The starting design was a nanobody (VHH) modelled against a bacterial protein of the nuclear transport factor 2 family. In this account, structures and effects on binding alike were computed, not measured. Residues are numbered sequentially along each chain.

Target: MGDDDGARRARNQALYERMTAAQNAKDAAGFLACFTDDVVFEAPAYTKHGEPIAVGRDAMGAMFEVLKQKFDTMDYRVKRFIPAVDPDLVIVEVTGDNAVAGTDKRYRNQYLFLVGCRDGRIASIYEYSNPQVYADAVD

Starting design: EVQLVESGGGLVQTGDSLRLSCAASGSVSDAFFMAWFRQAPGKQRELVARVFINGSTNYADFAKVRFTISRDTAKQTVYLQMSSLRPEDTAVYYCAVLYGGREYWGQGTQVTVSS

The two are predicted to dock like this:
Amino acid sequence: MGDDDGARRARNQALYERMTAAQNAKDAAGFLACFTDDVVFEAPAYTKHGEPIAVGRDAMGAMFEVLKQKFDTMDYRVKRFIPAVDPDLVIVEVTGDNAVAGTDKRYRNQYLFLVGCRDGRIASIYEYSNPQVYADAVD
Amino acid sequence: EVQLVESGGGLVQTGDSLRLSCAASGSVSDAFFMAWFRQAPGKQRELVARVFINGSTNYADFAKVRFTISRDTAKQTVYLQMSSLRPEDTAVYYCAVLYGGREYWGQGTQVTVSS
């Protein structure tokens, strides 16, 4: 019996939750294990021409190390999953509330992610969030 | 605020090499990436090459063999080494940096490759 769409959707949502848990734990190895080698991360509101923020697992790791230094704590929480017709596309609303390192500031943002999954791993992340909120928090 | 200054452009012959430099006015050590873009007359600006903070690189297909991007973290500078230049490489070349959640751009340096 092959996988049905509901089971695939549930496994891909669980994969996203594992990634989030690794982020919140600042667990770099656990975070990177969630991605394909060729993963692409895009955040179009953060770049003038829509170019990806990171391409490949190594670049994702480098980006994560920068973010770990910026924040004393990370607290990303899934607000809800929105089922897509394509079970390999995870659509998820997330809230974040991170303590900014070396300050009493909090970085609080709202996210909509479009996440493409392949072979039990995340192959693409497309992020919508507020870039001004990020810029204000990290100076 | 970050200011970026490109240099090294000019008029060269087909087959020549040229090295572009881009210096940042302050520390951008933890920038997510530094990049070179180009814009030929009548065309949209396009990525040439990008170097991420961990040293990994990403190249446009046209650049993969002939161009090399590198960064000198101590000097807050990114370089683009261009070889085997062709007339179609004629463009204004722009430096870009994604730092602190903002993308900063230089004013550009002209590269012209004659037949």

The binder's CDR1 and CDR2 lay along a target helix, with Phe32 against Met63, Val66 and Leu67, Phe52 against Ala59, Ile53 against Val66, and Asn54 against Ala62. Binder Asp30 formed a salt bridge with target Lys70. Nearby, binder Phe37, Arg50, Glu103 and Trp105 met the target loop running from Thr47 to Pro52.

The first mutant carried Asp30Asn in CDR1, and its predicted effect on binding was detrimental. The neutral amide could not form a salt bridge with target Lys70, and the complex could no longer be modelled reliably.

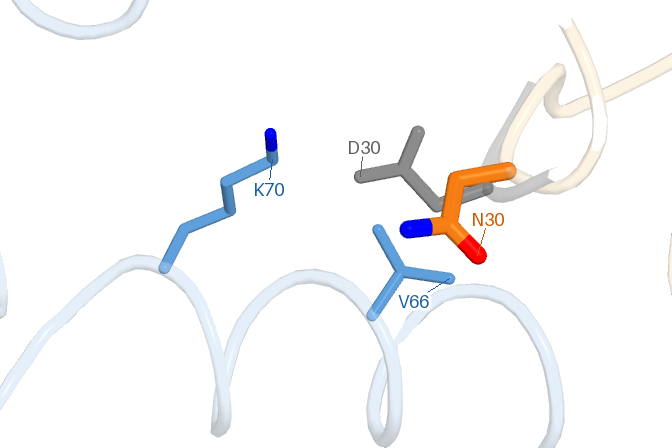
Asp30Asn near target Val66 and Lys70, with the old side chain gray, the new one orange and target residues blue. Each close-up shows one of several predicted models, with close polar atoms joined by dashes; the discussion ignores those that don't recur across predictions.

The model estimated that Asp30Thr, Ile53Val and Gly101Ile together greatly diminished binding. They removed the charge facing target Lys70, shortened the side chain on Val66 and added bulk to CDR3 near Tyr46 and Tyr134. No dependable arrangement emerged, and no single mutation could be blamed.

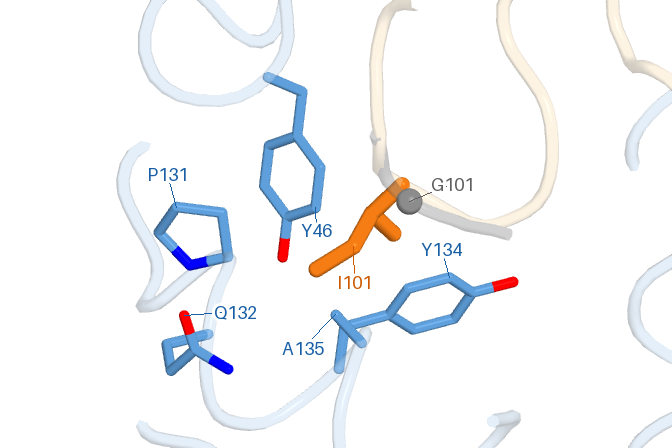
Gly101Ile laid onto the earlier design's pose, near target Tyr46 and Tyr134.

Phe33Val, in CDR1, was predicted to be highly favorable for binding. The phenylalanine had only grazed Ile53 on a target strand, whereas valine nestled against it. Binder Phe52 now reached that isoleucine too, Phe37 shifted from target Glu51 to His49, and Arg50 traded its hydrogen bond to the target Pro52 backbone for packing against that residue. The smaller side chain probably let the surfaces settle together. This became the best design so far.

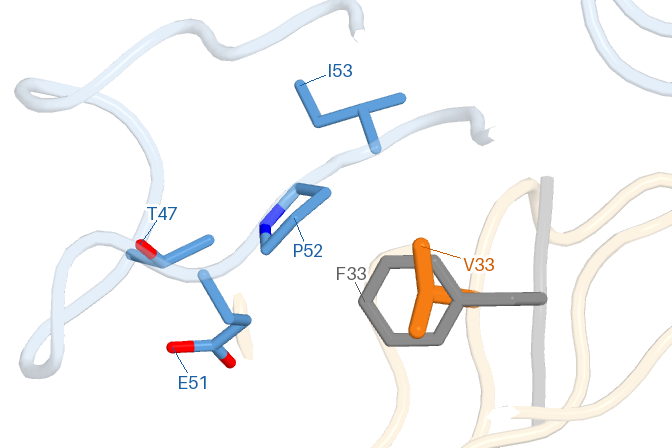
Phe33Val beside target Thr47, Glu51, Pro52 and Ile53.

The mutant combining Val33Tyr, Ile53Leu and Gly101Tyr was expected to bind less tightly than the best design so far. Positions 33 and 53 kept their partners, while Tyr101 reached target Phe41, Tyr46, Ile53, Leu67 and Tyr134 and hydrogen-bonded to Glu127. However, salt bridges from binder Asp30 to Lys70 and from Arg102 to Asp136 disappeared. Extensive new contact at one position did not guarantee a better interface.

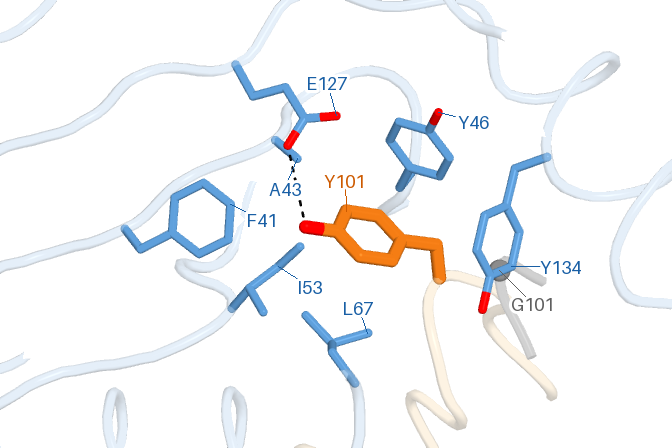
Gly101Tyr among target residues including Phe41, Tyr46, Glu127 and Tyr134.

With Asp30Glu, Leu98Val and Gly101Gln, much predicted affinity was lost. The mutations lengthened the acid facing target Lys70, shortened a CDR3 leucine resting on Tyr46 and Ile53, and put a polar group near the target's tyrosines. The binder's placement became uncertain, and their separate effects remained unknown.

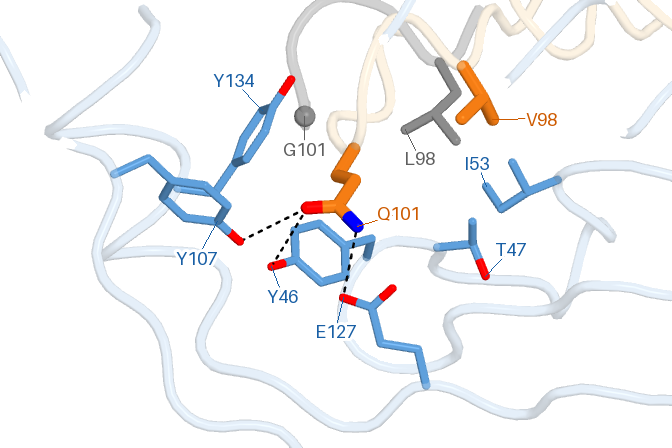
Gly101Gln and Leu98Val near target Tyr46, Thr47, Ile53 and Tyr134.

The computed effect of Phe52Ser, in CDR2, was strongly detrimental. The ring had covered the target strand at Ile53, Ala54 and Val55. A small polar serine presumably could not replace that nonpolar surface, and the model found no convincing way to seat the binder.

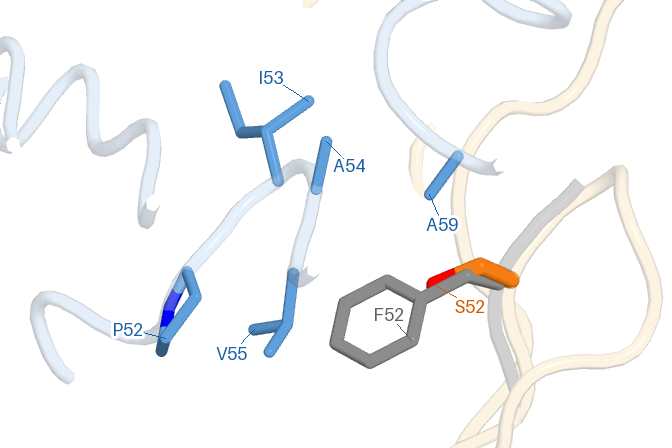
Phe52Ser laid onto the earlier design's pose, beside target Pro52 to Val55 and Ala59.

The model estimated that Gly101Leu boosted binding. Glycine had scarcely reached the target, but leucine lay against Tyr46 and Tyr134, and its backbone hydrogen-bonded to Tyr134. Binder Ile53, Leu98 and Arg102 gained contacts with Ala59, Thr47 and Tyr134, respectively. Burying a nonpolar side chain against the rings apparently outweighed the loss of the salt bridges to target Lys70 and Asp136, and of Asp30's contact with Val66. Leu101 was carried forward alongside Val33.

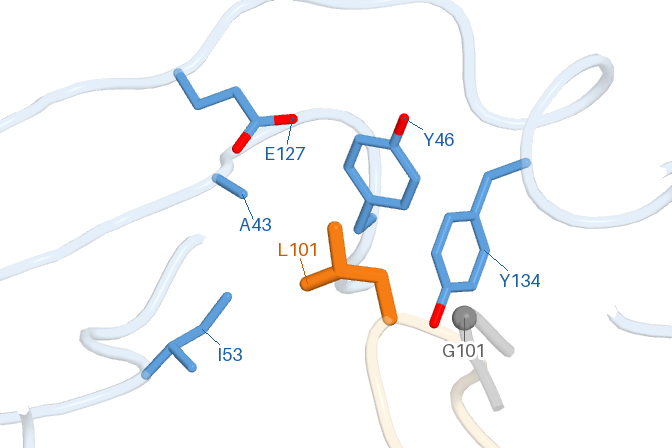
Gly101Leu near target Tyr46, Ile53, Glu127 and Tyr134.

Ile53Leu, in CDR2, was predicted to be very unfavorable for binding. Isoleucine had fitted against Ala59, Ala62 and Met63 of the target helix. Leucine met Ala62 and Val66 instead, and binder Arg102 lost its hold on Tyr134. Since the two side chains are isomers, the position of the branch probably mattered.

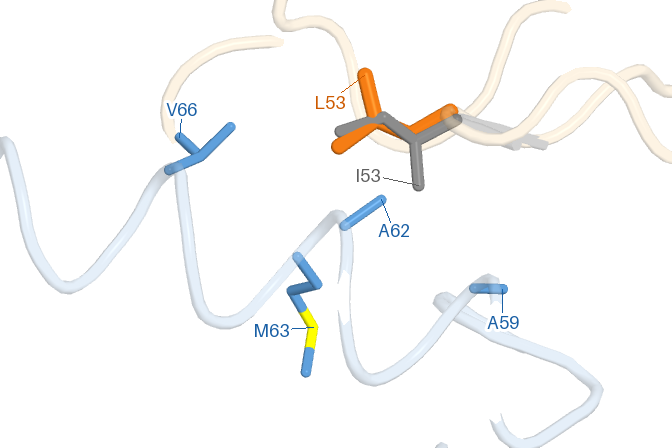
Ile53Leu against target Ala59, Ala62, Met63 and Val66.

The Asp30Asn mutant, now made in the Val33 and Leu101 background, was expected to bind far less tightly than the best design so far. Here the aspartate had no salt bridge to lose and only brushed target Val66, which asparagine touched more fully. These contacts did not explain the decline.

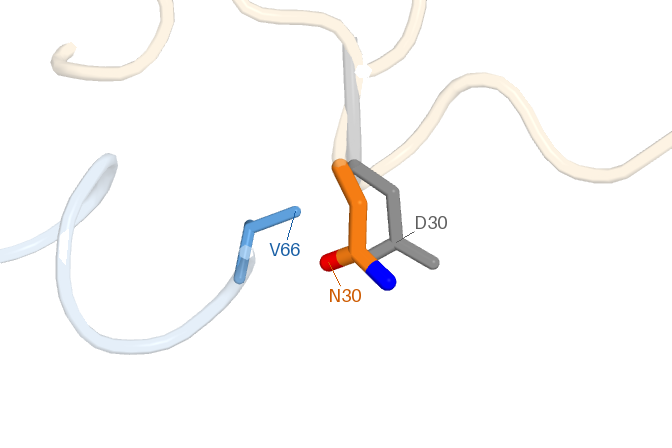
Asp30Asn beside target Val66.

As a result of Phe52Leu, predicted affinity fell sharply. Phenylalanine had spanned target Pro52 through Val55, but leucine retained only Val55. Binder Arg45 also left His49, and binder Ile53 left Ala59. Considered with the serine mutant, this suggested that the site needed a broad ring as well as nonpolar character.

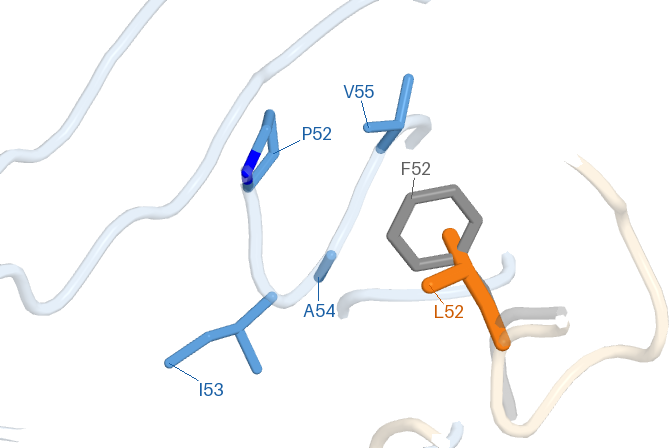
Phe52Leu beside target Pro52, Ile53, Ala54 and Val55.

The modelled effect of Val33Phe, Ile53Leu and Asn58Gln together was strongly detrimental. Phe33 still met target Ile53 and Gln58 skimmed Val55, while Leu53 again shifted toward Val66. The backbone hydrogen bond to target Tyr134 passed from Leu101 to Gly100, and binder Phe52 lost Pro52. The result agreed with the earlier single mutations at 33 and 53, but revealed little about Gln58.

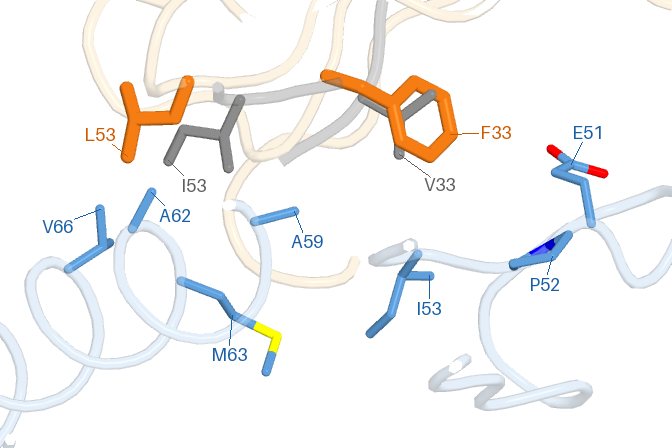
Ile53Leu and Val33Phe near target Ile53, Ala62 and Val66.

The model estimated that Arg50Glu, Phe52Gly and Asn54Ile, all in CDR2, severely diminished binding. Arg50 had formed a salt bridge with target Glu51, which a glutamate would tend to repel. The ring covering the strand was also gone, and Asn54, which had touched Asp58 and Ala59, became nonpolar. Any of these might have contributed, and no trustworthy complex was obtained.

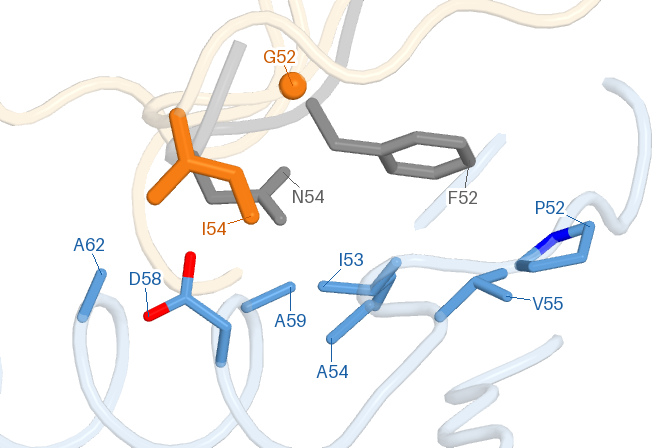
Asn54Ile and Phe52Gly laid onto the earlier design's pose, near target Pro52 to Val55, Asp58 and Ala59.

Arg102Phe, in CDR3, was computed to be highly unfavorable for binding. Arginine had lain along target Tyr134 and Ala135 and formed a salt bridge with Asp139. Phenylalanine kept only Ala135, suggesting that this spot suited a long, flexible side chain with a positive tip.

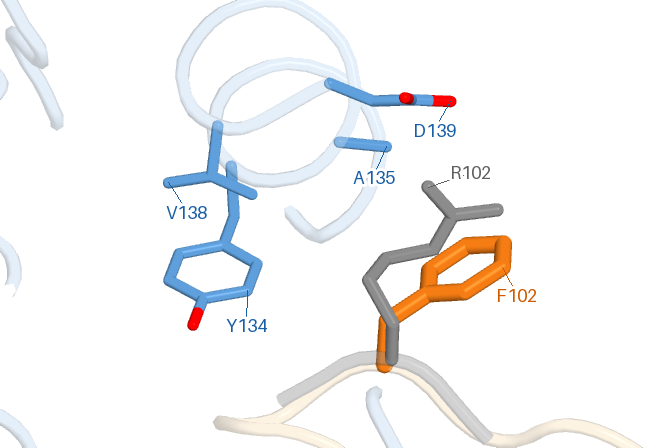
Arg102Phe near target Tyr134, Ala135, Val138 and Asp139.

The Leu101Asn mutant was predicted to bind much less tightly than the best design so far. Asparagine resembles leucine in shape, but its amide was probably costly to bury against target Tyr46 and Tyr134. The model could not position this binder with any certainty.

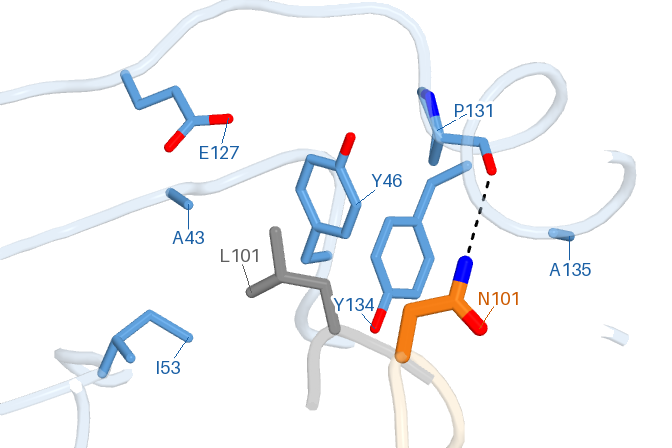
Leu101Asn near target Tyr46, Ile53, Glu127 and Tyr134.

With Val28Ile, Asn58Gln and Tyr99Leu, predicted affinity was gained. Positions 28 in CDR1 and 99 in CDR3 made no lasting target contact before or after. Gln58 in CDR2 lightly touched target Pro52 and Val55, and binder Asp30 settled against Val66. These small changes did not clearly explain the gain or single out a mutation, and all three were retained.

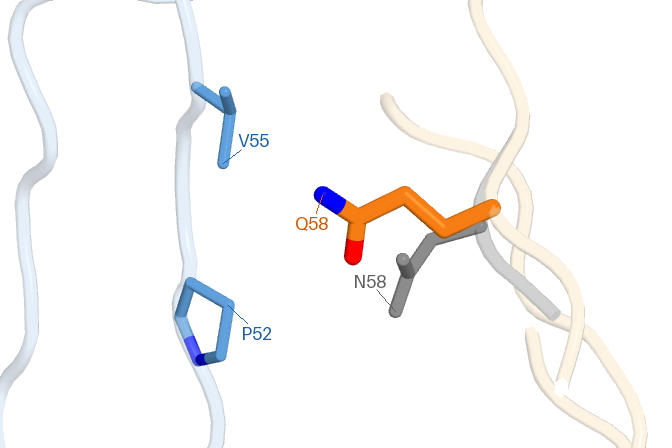
Asn58Gln near target Pro52 and Val55.

The predicted effect of Ile53Val, Leu98Gly and Leu101Asn was strongly detrimental. They trimmed the side chain on target Ala62, removed the one on Thr47 and Ile53, and made the one on Tyr46 and Tyr134 polar. No reliable complex resulted. Leu101Asn had been damaging alone, so the cost of the other mutations could not be judged.

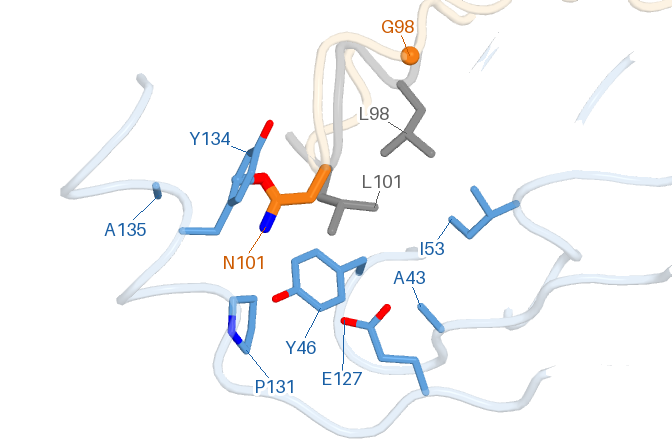
Leu101Asn and Leu98Gly near target Tyr46, Ile53 and Tyr134.

The best design overall therefore carried Val28Ile, Phe33Val, Asn58Gln, Tyr99Leu and Gly101Leu. It was predicted to bind far better than the starting design, and its interface was modelled with confidence.

Final design: EVQLVESGGGLVQTGDSLRLSCAASGSISDAFVMAWFRQAPGKQRELVARVFINGSTQYADFAKVRFTISRDTAKQTVYLQMSSLRPEDTAVYYCAVLLGLREYWGQGTQVTVSS

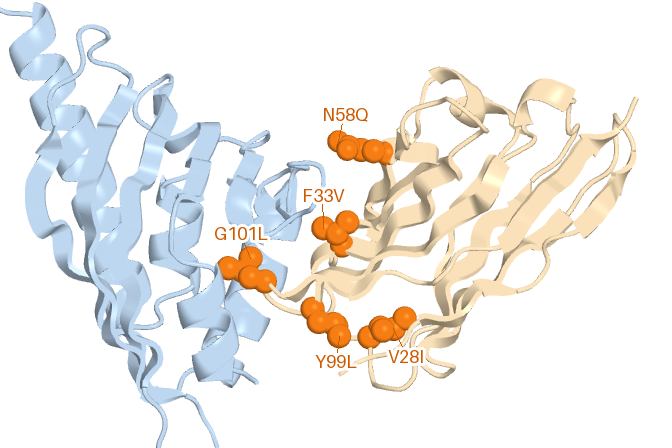
The final complex, with the target pale blue, the binder pale orange and side chains that differ from the start as orange spheres.

For this target, the predictions favored closely fitted nonpolar side chains: a compact valine at binder position 33 against target Ile53, phenylalanine at 52 across Pro52 to Val55, isoleucine at 53 on the helix at Ala62, and leucine at 101 against Tyr46 and Tyr134. They also favored arginine at 102, facing target Asp139, and aspartate at 30, though the reason for the latter was unclear. Binder Phe32, Phe37, Arg45, Arg50, Asn54, Leu98, Glu103 and Trp105 made much of the remaining contact, but none was tested alone. The changes they argued against were a bulky ring at 33, a smaller residue at 52, leucine at 53, a polar amide at 101, and removal of the charge at 30 or 102.